User: The target is the repair protein RecO from Candidatus Yanofskybacteria, possibly just one domain of it: MARTKAIIVKKQHTNENDQILTCYTEEFGKITAIAKSVLKRTSLQSMHLDIFNLVDFELIDSKNMPIIASTHTESAFPNLKKSMPAIEAAGYFAREIDQTMFENERDDKMWSFLVKVFTGLDQNASDRTRLNDFFSQNREELIRVSGY
The starting design is a 79-residue minibinder: NEVLDFLEFLENFFTNQSEQLPLLVEDFAEGKGDIARNLSPRMRRRVRRLIERIVRRAYRSGELSDDEYRYLMRRLRRR

Computed backbone of the complex, before any changes:
Amino acid sequence: MARTKAIIVKKQHTNENDQILTCYTEEFGKITAIAKSVLKRTSLQSMHLDIFNLVDFELIDSKNMPIIASTHTESAFPNLKKSMPAIEAAGYFAREIDQTMFENERDDKMWSFLVKVFTGLDQNASDRTRLNDFFSQNREELIRVSGY
Amino acid sequence: NEVLDFLEFLENFFTNQSEQLPLLVEDFAEGKGDIARNLSPRMRRRVRRLIERIVRRAYRSGELSDDEYRYLMRRLRRR
Repeated sequence: MARTKAIIVKKQHTNENDQILTCYTEEFGKITAIAKSVLKRTSLQSMHLDIFNLVDFELIDSKNMPIIASTHTESAFPNLKKSMPAIEAAGYFAREIDQTMFENERDDKMWSFLVKVFTGLDQNASDRTRLNDFFSQNREELIRVSGY
Repeated sequence: NEVLDFLEFLENFFTNQSEQLPLLVEDFAEGKGDIARNLSPRMRRRVRRLIERIVRRAYRSGELSDDEYRYLMRRLRRR
């Protein structure tokens, strides 16, 4: 069993009510992990798995993808989630993670950057001018952190 | 393309985060939000249909009351 912090960026449901999560993690970079519906019966863990949450995962190794054994929310970023412009900005970074990053490549600079981004989107969510400036600066910074 | 990728994100996020769905509906209905501000009439209809699909799914899954559903659908159909 392994532990890592993670930011959740995408969630997909299966026919059996399992959830497949795309995450950027501190220990493993981008991963895909599964939250099994049968394991959720013992806790309110579904509330911890919201998109954009910063969480602490316990993972069980498996052949296909890691299985999420437990989740603890470190930051829910509630101001981000109450602001349509902040949701849109977070969506840009979520799509970049989902569409452009290779899985299973730990990158401490990328991790620190993404934590800063989601934290800053939450902190600036109610001020459109500060939000736009923060987004523009960090959209540009993503290029440098990606090693371009 | 960037618009289609953004719509895919909206569908994924708001399908899984129905608590925030009224934010999307109000931003669209006001016409001056980031989503609706510069849409062509054709694209606006496409975005409206996407949001309606999300609202109906949330209602069928029990995440919206009858009153919430009726309110959100009425907001989406106003111009």
Where do they meet?

Reply: The site spans the target's helical stretches K81 to R95 and R128 to R139, its K10 to H13 strand, and the neighbouring D50, I51 and F52. The binder faces it with its first two helices and the loop after each. Every structure and binding outcome here is computed, not measured.

User: Binder N12 hydrogen-bonds to the backbone of target K11, and binder Q17 lies against target D50 and I51, bonding to the latter's backbone. What's N12Y+Q17K likely to do to binding?

Reply: Likely diminish it sharply. The mutant has no reliable placement on the target. Both amides bond to target backbone, a job tyrosine and lysine may do poorly here.

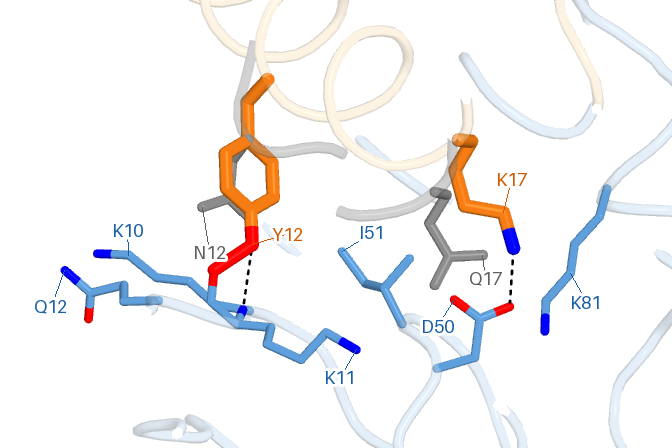
N12Y+Q17K near target K11, D50 and I51, with old side chains gray, new ones orange and target residues blue. In every panel, a dashed line is a polar contact in that particular model; the text goes by what most predictions agree on, which may be fewer bonds.

User: Back on the starting design, L10 grazes target M84, N12 bonds to target K11, and L23 and I35 rest on target K82 and M84 respectively. Tell me what L10Q+N12Q+L23I+I35L does to affinity.

Reply: Lowers it greatly, in the prediction, leaving no trustworthy complex. Glutamine might overreach at 12 or weaken the binder's hydrophobic packing at 10, but the edits can't be separated.

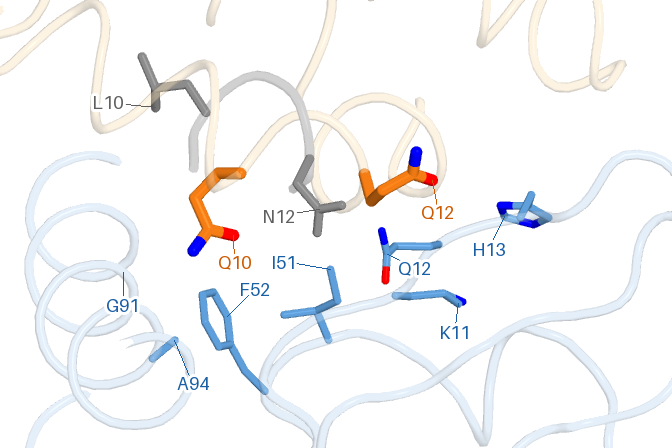
N12Q and L10Q near target K11, H13, I51 and F52.

User: Neither S18, in helix 2, nor A36, in the following loop, keeps contact with the target. Does S18T+A36L leave affinity intact?

Reply: Predicted affinity actually increases, so this becomes the running best. T18 makes no lasting contact and L36 only brushes target E88. However, the binder's K32 and D34 gain backbone hydrogen bonds with target R128 and E88 respectively, and its I35 shifts from target M84 to E88. The loop may be settling into a better position.

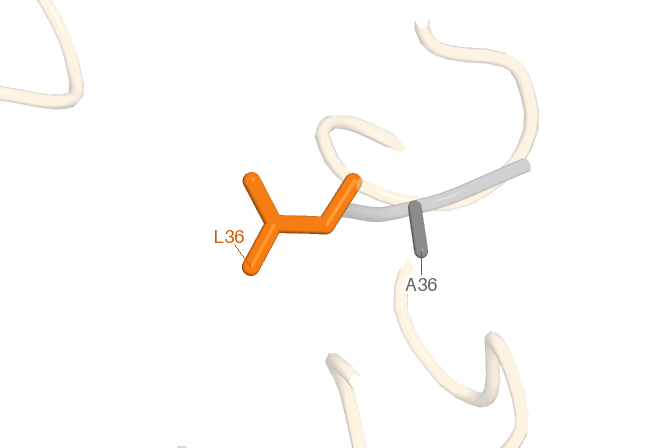
A36L, with no target residue near enough to draw.

User: F13, in helix 1, sits against target I51, F52 and I87, while Q17 bonds to target I51. Does F13L+Q17M leave binding intact?

Reply: No, it severely impairs predicted binding. L13 keeps target F52 and I87 but loses I51. M17 touches that whole hydrophobic patch but lacks the backbone bond. Extra nonpolar contact apparently can't replace the ring and the amide together.

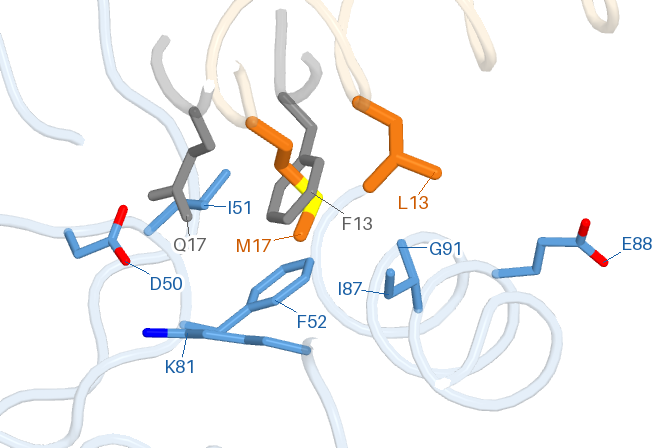
F13L+Q17M near target I51, F52 and I87.

User: F13 covers that patch, and binder R37 sits near the like-charged target R128. What's F13V+R37Q likely to do to binding?

Reply: Likely diminish it greatly, with no dependable bound arrangement. Removing a repulsion ought to help, so suspicion falls on valine being too small for the patch.

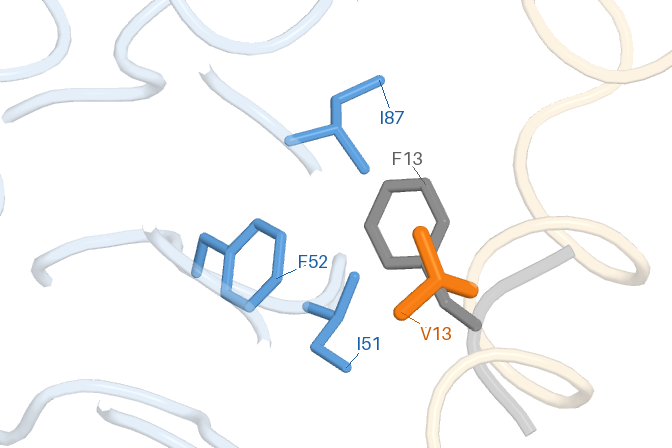
F13V near target I51, F52 and I87.

User: F9, in helix 1, contacts target F52, I87, G91 and R95. L24 skims target M84. Tell me what F9L+L24N does to affinity.

Reply: Lowers it steeply, as modelled, and the binder's position becomes uncertain. Target G91 has no side chain, leaving room that a ring probably fills better than leucine. N24 could also destabilize helix 2.

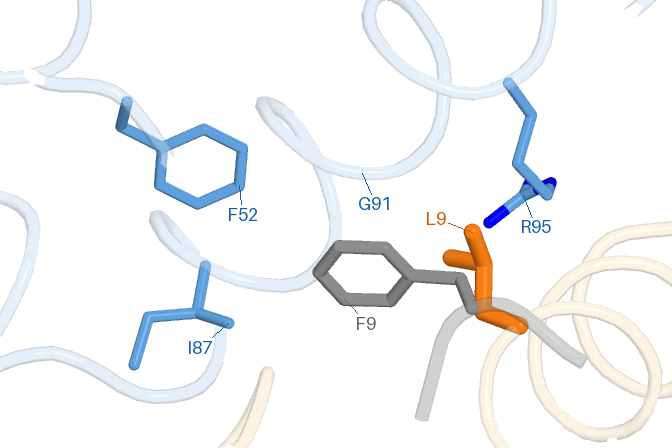
F9L, laid onto the earlier design's pose, near target F52, I87, G91 and R95.

User: F14 touches target M84 and I87, L23 target K82, and L24 just reaches target M84. D34 forms a salt bridge with target R128 and a backbone bond with the like-charged target E88. Does F14W+L23I+L24A+D34E leave affinity intact?

Reply: No, predicted affinity plunges, and no credible complex emerges. Tryptophan may crowd the interface while alanine leaves a gap, and E34 retains the negative charge beside target E88.

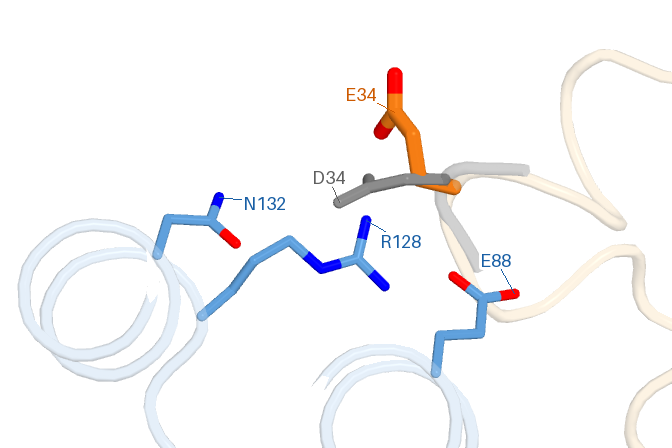
D34E near target E88, R128 and N132.

User: D5 rests on target R95, E8 grazes target Q99, L23 meets target K82, and D27 lies on target M84 near E88. Does D5F+E8M+L23E+D27Y leave binding intact?

Reply: No, predicted binding suffers badly, without a well-defined placement. Losing the acid beside target R95 or adding bulk against M84 might contribute, but neither is isolated.

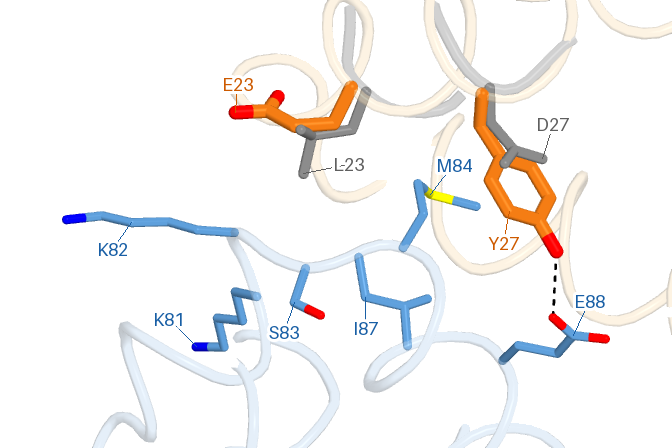
L23E and D27Y near target K82, M84 and E88.

User: F6 lies against target M84 and E88, F13 covers the hydrophobic patch, L24 skims target M84, and K32 has its backbone bond with target R128. What's F6D+F13A+L24V+K32E likely to do to binding?

Reply: Likely diminish it drastically. The docking is unreliable, plausibly because helix 1 loses two rings and gains an acid next to target E88.

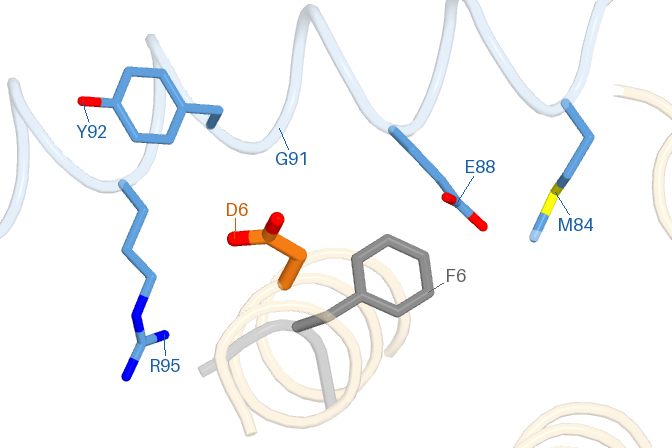
F6D near target M84, E88 and G91.

User: F13 and F14 both touch target I87, Q20 leans on target K81, and K32 bonds with target R128. Tell me what F13L+F14G+Q20L+K32M does to affinity.

Reply: Lowers it heavily, by the prediction, with no convincing fit. Shrinking both neighbouring rings probably strips away hydrophobic contact, and glycine tends to loosen a helix.

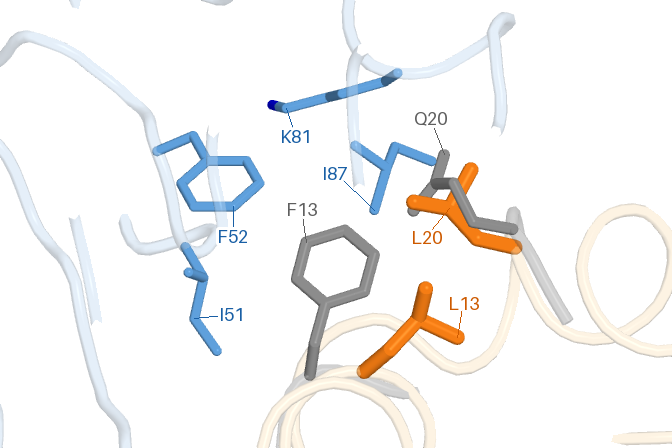
Q20L and F13L, laid onto the earlier design's pose, near target I51, F52, K81 and I87.

User: D34, in the loop, pairs with target R128 but sits close to target E88. R70, in helix 4, has no lasting contact. Does D34F+R70D leave affinity intact?

Reply: Computed affinity actually increases, making this the running best, with S18T+A36L retained. F34 gives up the salt bridge, keeps the backbone bond with target E88, and nestles against target P85, R128, L131, N132 and F135. Binder E2 also gains a salt bridge with target R139. D70 stays out of contact, so the likelier cause is covering a largely hydrophobic pocket while removing repulsion from target E88.

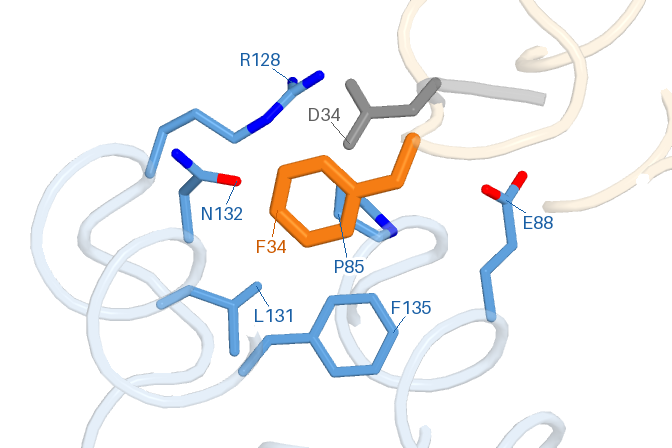
D34F near target P85, E88, R128, L131, N132 and F135.

User: In helix 1, L4 has no regular target contact and E8 grazes target Q99. Does L4E+E8D leave binding intact?

Reply: Yes, predicted binding is essentially untouched, and the running best stands. Neither new residue holds on to the target. The salt bridges from binder E2 and D5 to target R139 and R95 disappear, as does F34's contact with target R128, suggesting these contribute little.

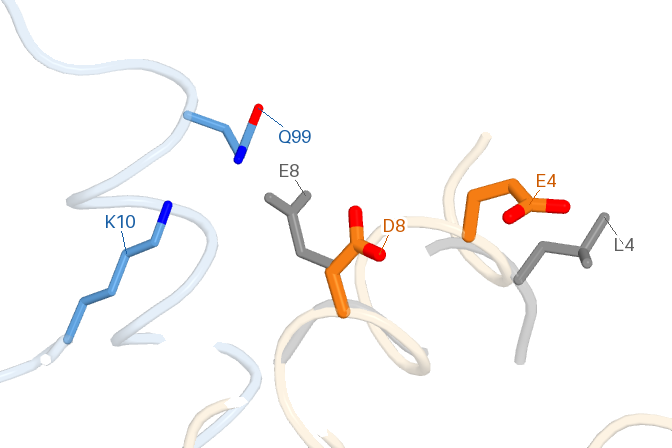
E8D and L4E near target K10 and Q99.

User: E8 has only that glancing contact, and L72, in helix 4, has no steady one. What's E8D+L72F likely to do to binding?

Reply: Likely nothing, so it isn't kept. D8 still brushes target Q99 and F72 stays off the interface, consistent with both positions being peripheral.

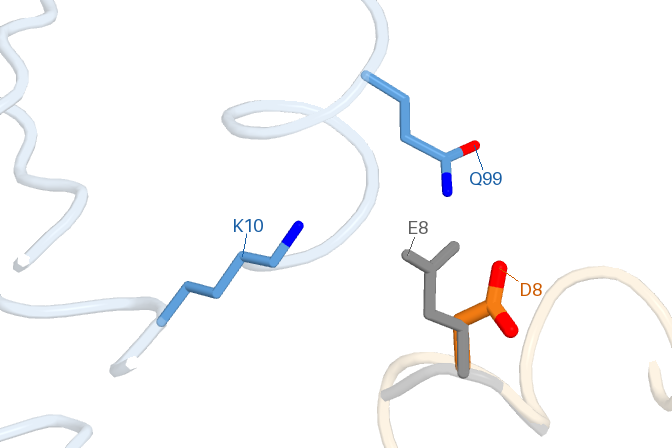
E8D near target K10 and Q99.

User: E8 grazes target Q99, F34 occupies the pocket by target L131 and F135, and E11 and R42 lack lasting contacts. Tell me what E8D+E11D+F34M+R42S does to affinity.

Reply: Raises it, according to the prediction, and all these edits join the running best. M34 keeps the pocket and the backbone bond, trading contact with target R128 for E88. Binder L36 now rests on target E88 and forms a backbone bond with it. D8, D11 and S42 stay clear of the target. Flexible methionine may let the loop sit closer, though it isn't tested alone.

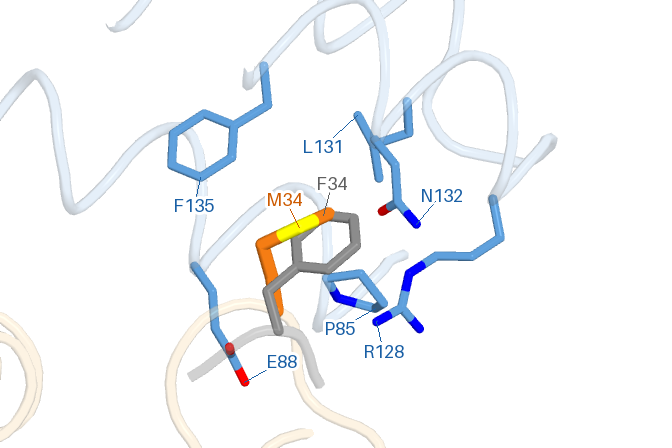
F34M near target P85, E88, L131, N132 and F135.

User: F13 covers its patch, N16 hydrogen-bonds to target H13 and the K11 backbone, D27 lies on target M84, and K32 bonds with target R128. Does F13N+N16M+D27V+K32R leave affinity intact?

Reply: No, predicted affinity drops a long way, and the placement can't be trusted. The chemistry looks inverted: a polar residue faces the hydrophobic patch, and a nonpolar one faces the strand's hydrogen-bonding groups.

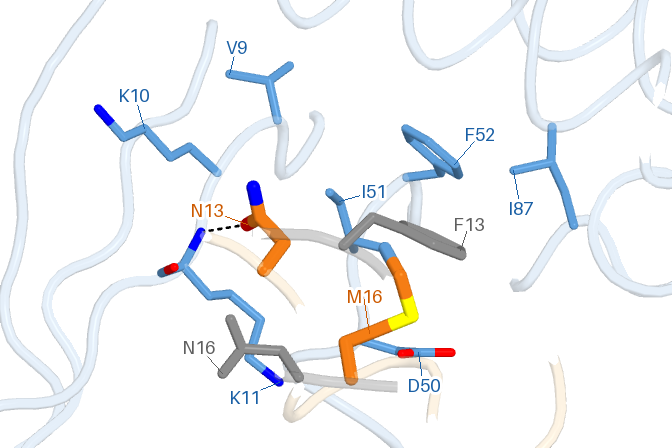
F13N and N16M near target K11, I51, F52 and I87.

User: F13 and Q17 both contact target I51, with Q17 also against target D50. Does F13D+Q17D leave binding intact?

Reply: No, modelled binding is far weaker, with no settled complex. D13 would probably bury a charge, and D17 could repel target D50.

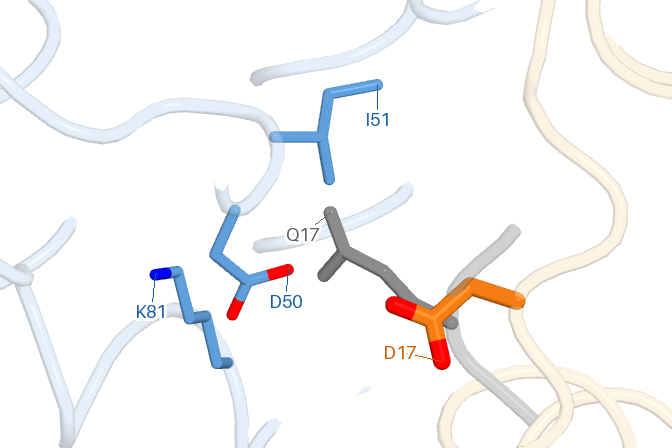
Q17D near target D50, I51 and K81.

User: In the loop, G33 and I35 make backbone hydrogen bonds with target R128 and E88 respectively. What's G33W+I35E likely to do to binding?

Reply: Likely diminish it. W33 lies against target M84 and E88, E35 loses touch with the target, and both bonds go. Binder E2, D5 and F6 lose contacts too. The loop may need glycine's flexibility, and target E88 may push the new acid away.

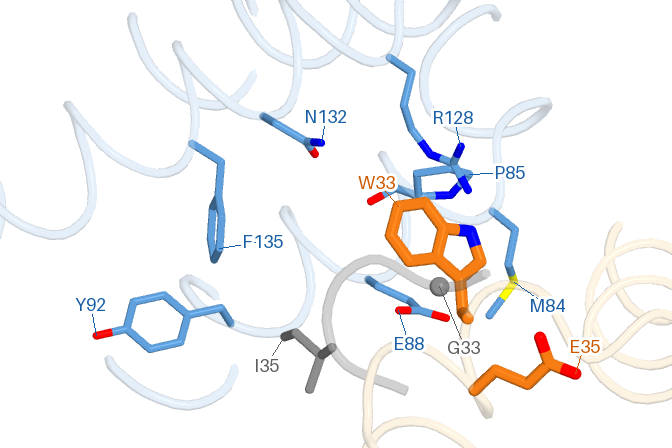
G33W+I35E near target M84, E88 and R128.

User: E2 forms a salt bridge with target R139, and Q17 bonds to the backbone of target I51. Tell me what E2D+Q17M does to affinity.

Reply: Lowers it, as predicted. D2 pairs with target R95 instead, while M17 touches target D50 and K81 without the backbone bond. Binder Q20, K32 and M34 also shed contacts. Since E2's bridge seemed dispensable earlier, losing the amide is the likelier cause.

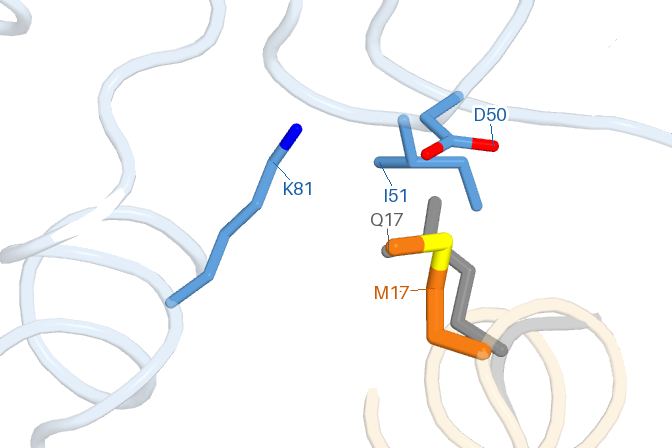
Q17M near target D50, I51 and K81.

User: Which design is best overall, and what does this target want?

Reply: The best carries E8D+E11D+S18T+D34M+A36L+R42S+R70D. It has a confidently modelled interface and far better predicted binding than the start.

Its sequence is: NEVLDFLDFLDNFFTNQTEQLPLLVEDFAEGKGMILRNLSPSMRRRVRRLIERIVRRAYRSGELSDDEYDYLMRRLRRR

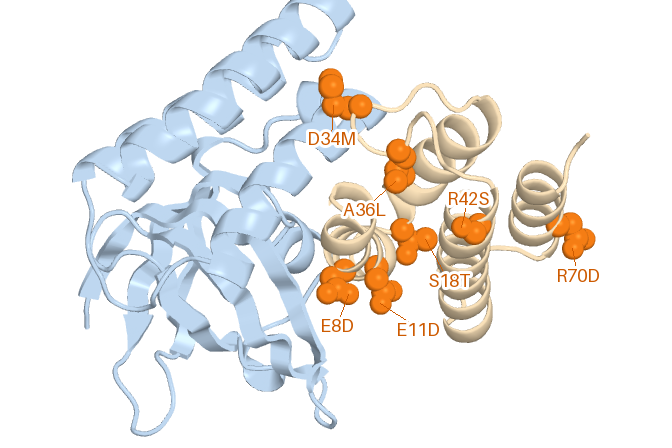
The final complex, with the target pale blue, the binder pale orange and side chains differing from the start as orange spheres.

The predictions favor an aromatic face on helix 1: binder F6, F9, F13 and F14 across target I51, F52, M84, I87 and G91. Beside it, they favor amides at binder 12, 16 and 17, bonding to the backbone of target K11 and I51. Helix 2 adds L23 and L24 against target M84.

In the following loop, they favor a hydrophobic residue at binder 34, methionine or phenylalanine, against target P85, L131 and F135. G33, I35 and L36 accompany it, making backbone bonds with target R128 and E88. Binder positions 4, 8 and 72 appear tolerant.

They disfavor shrinking the aromatics or making them polar, replacing the amides, putting bulk at binder 33, and placing acids at binder 6, 34 or 35 beside target E88. Every mutant combines edits, so these individual preferences remain inferences.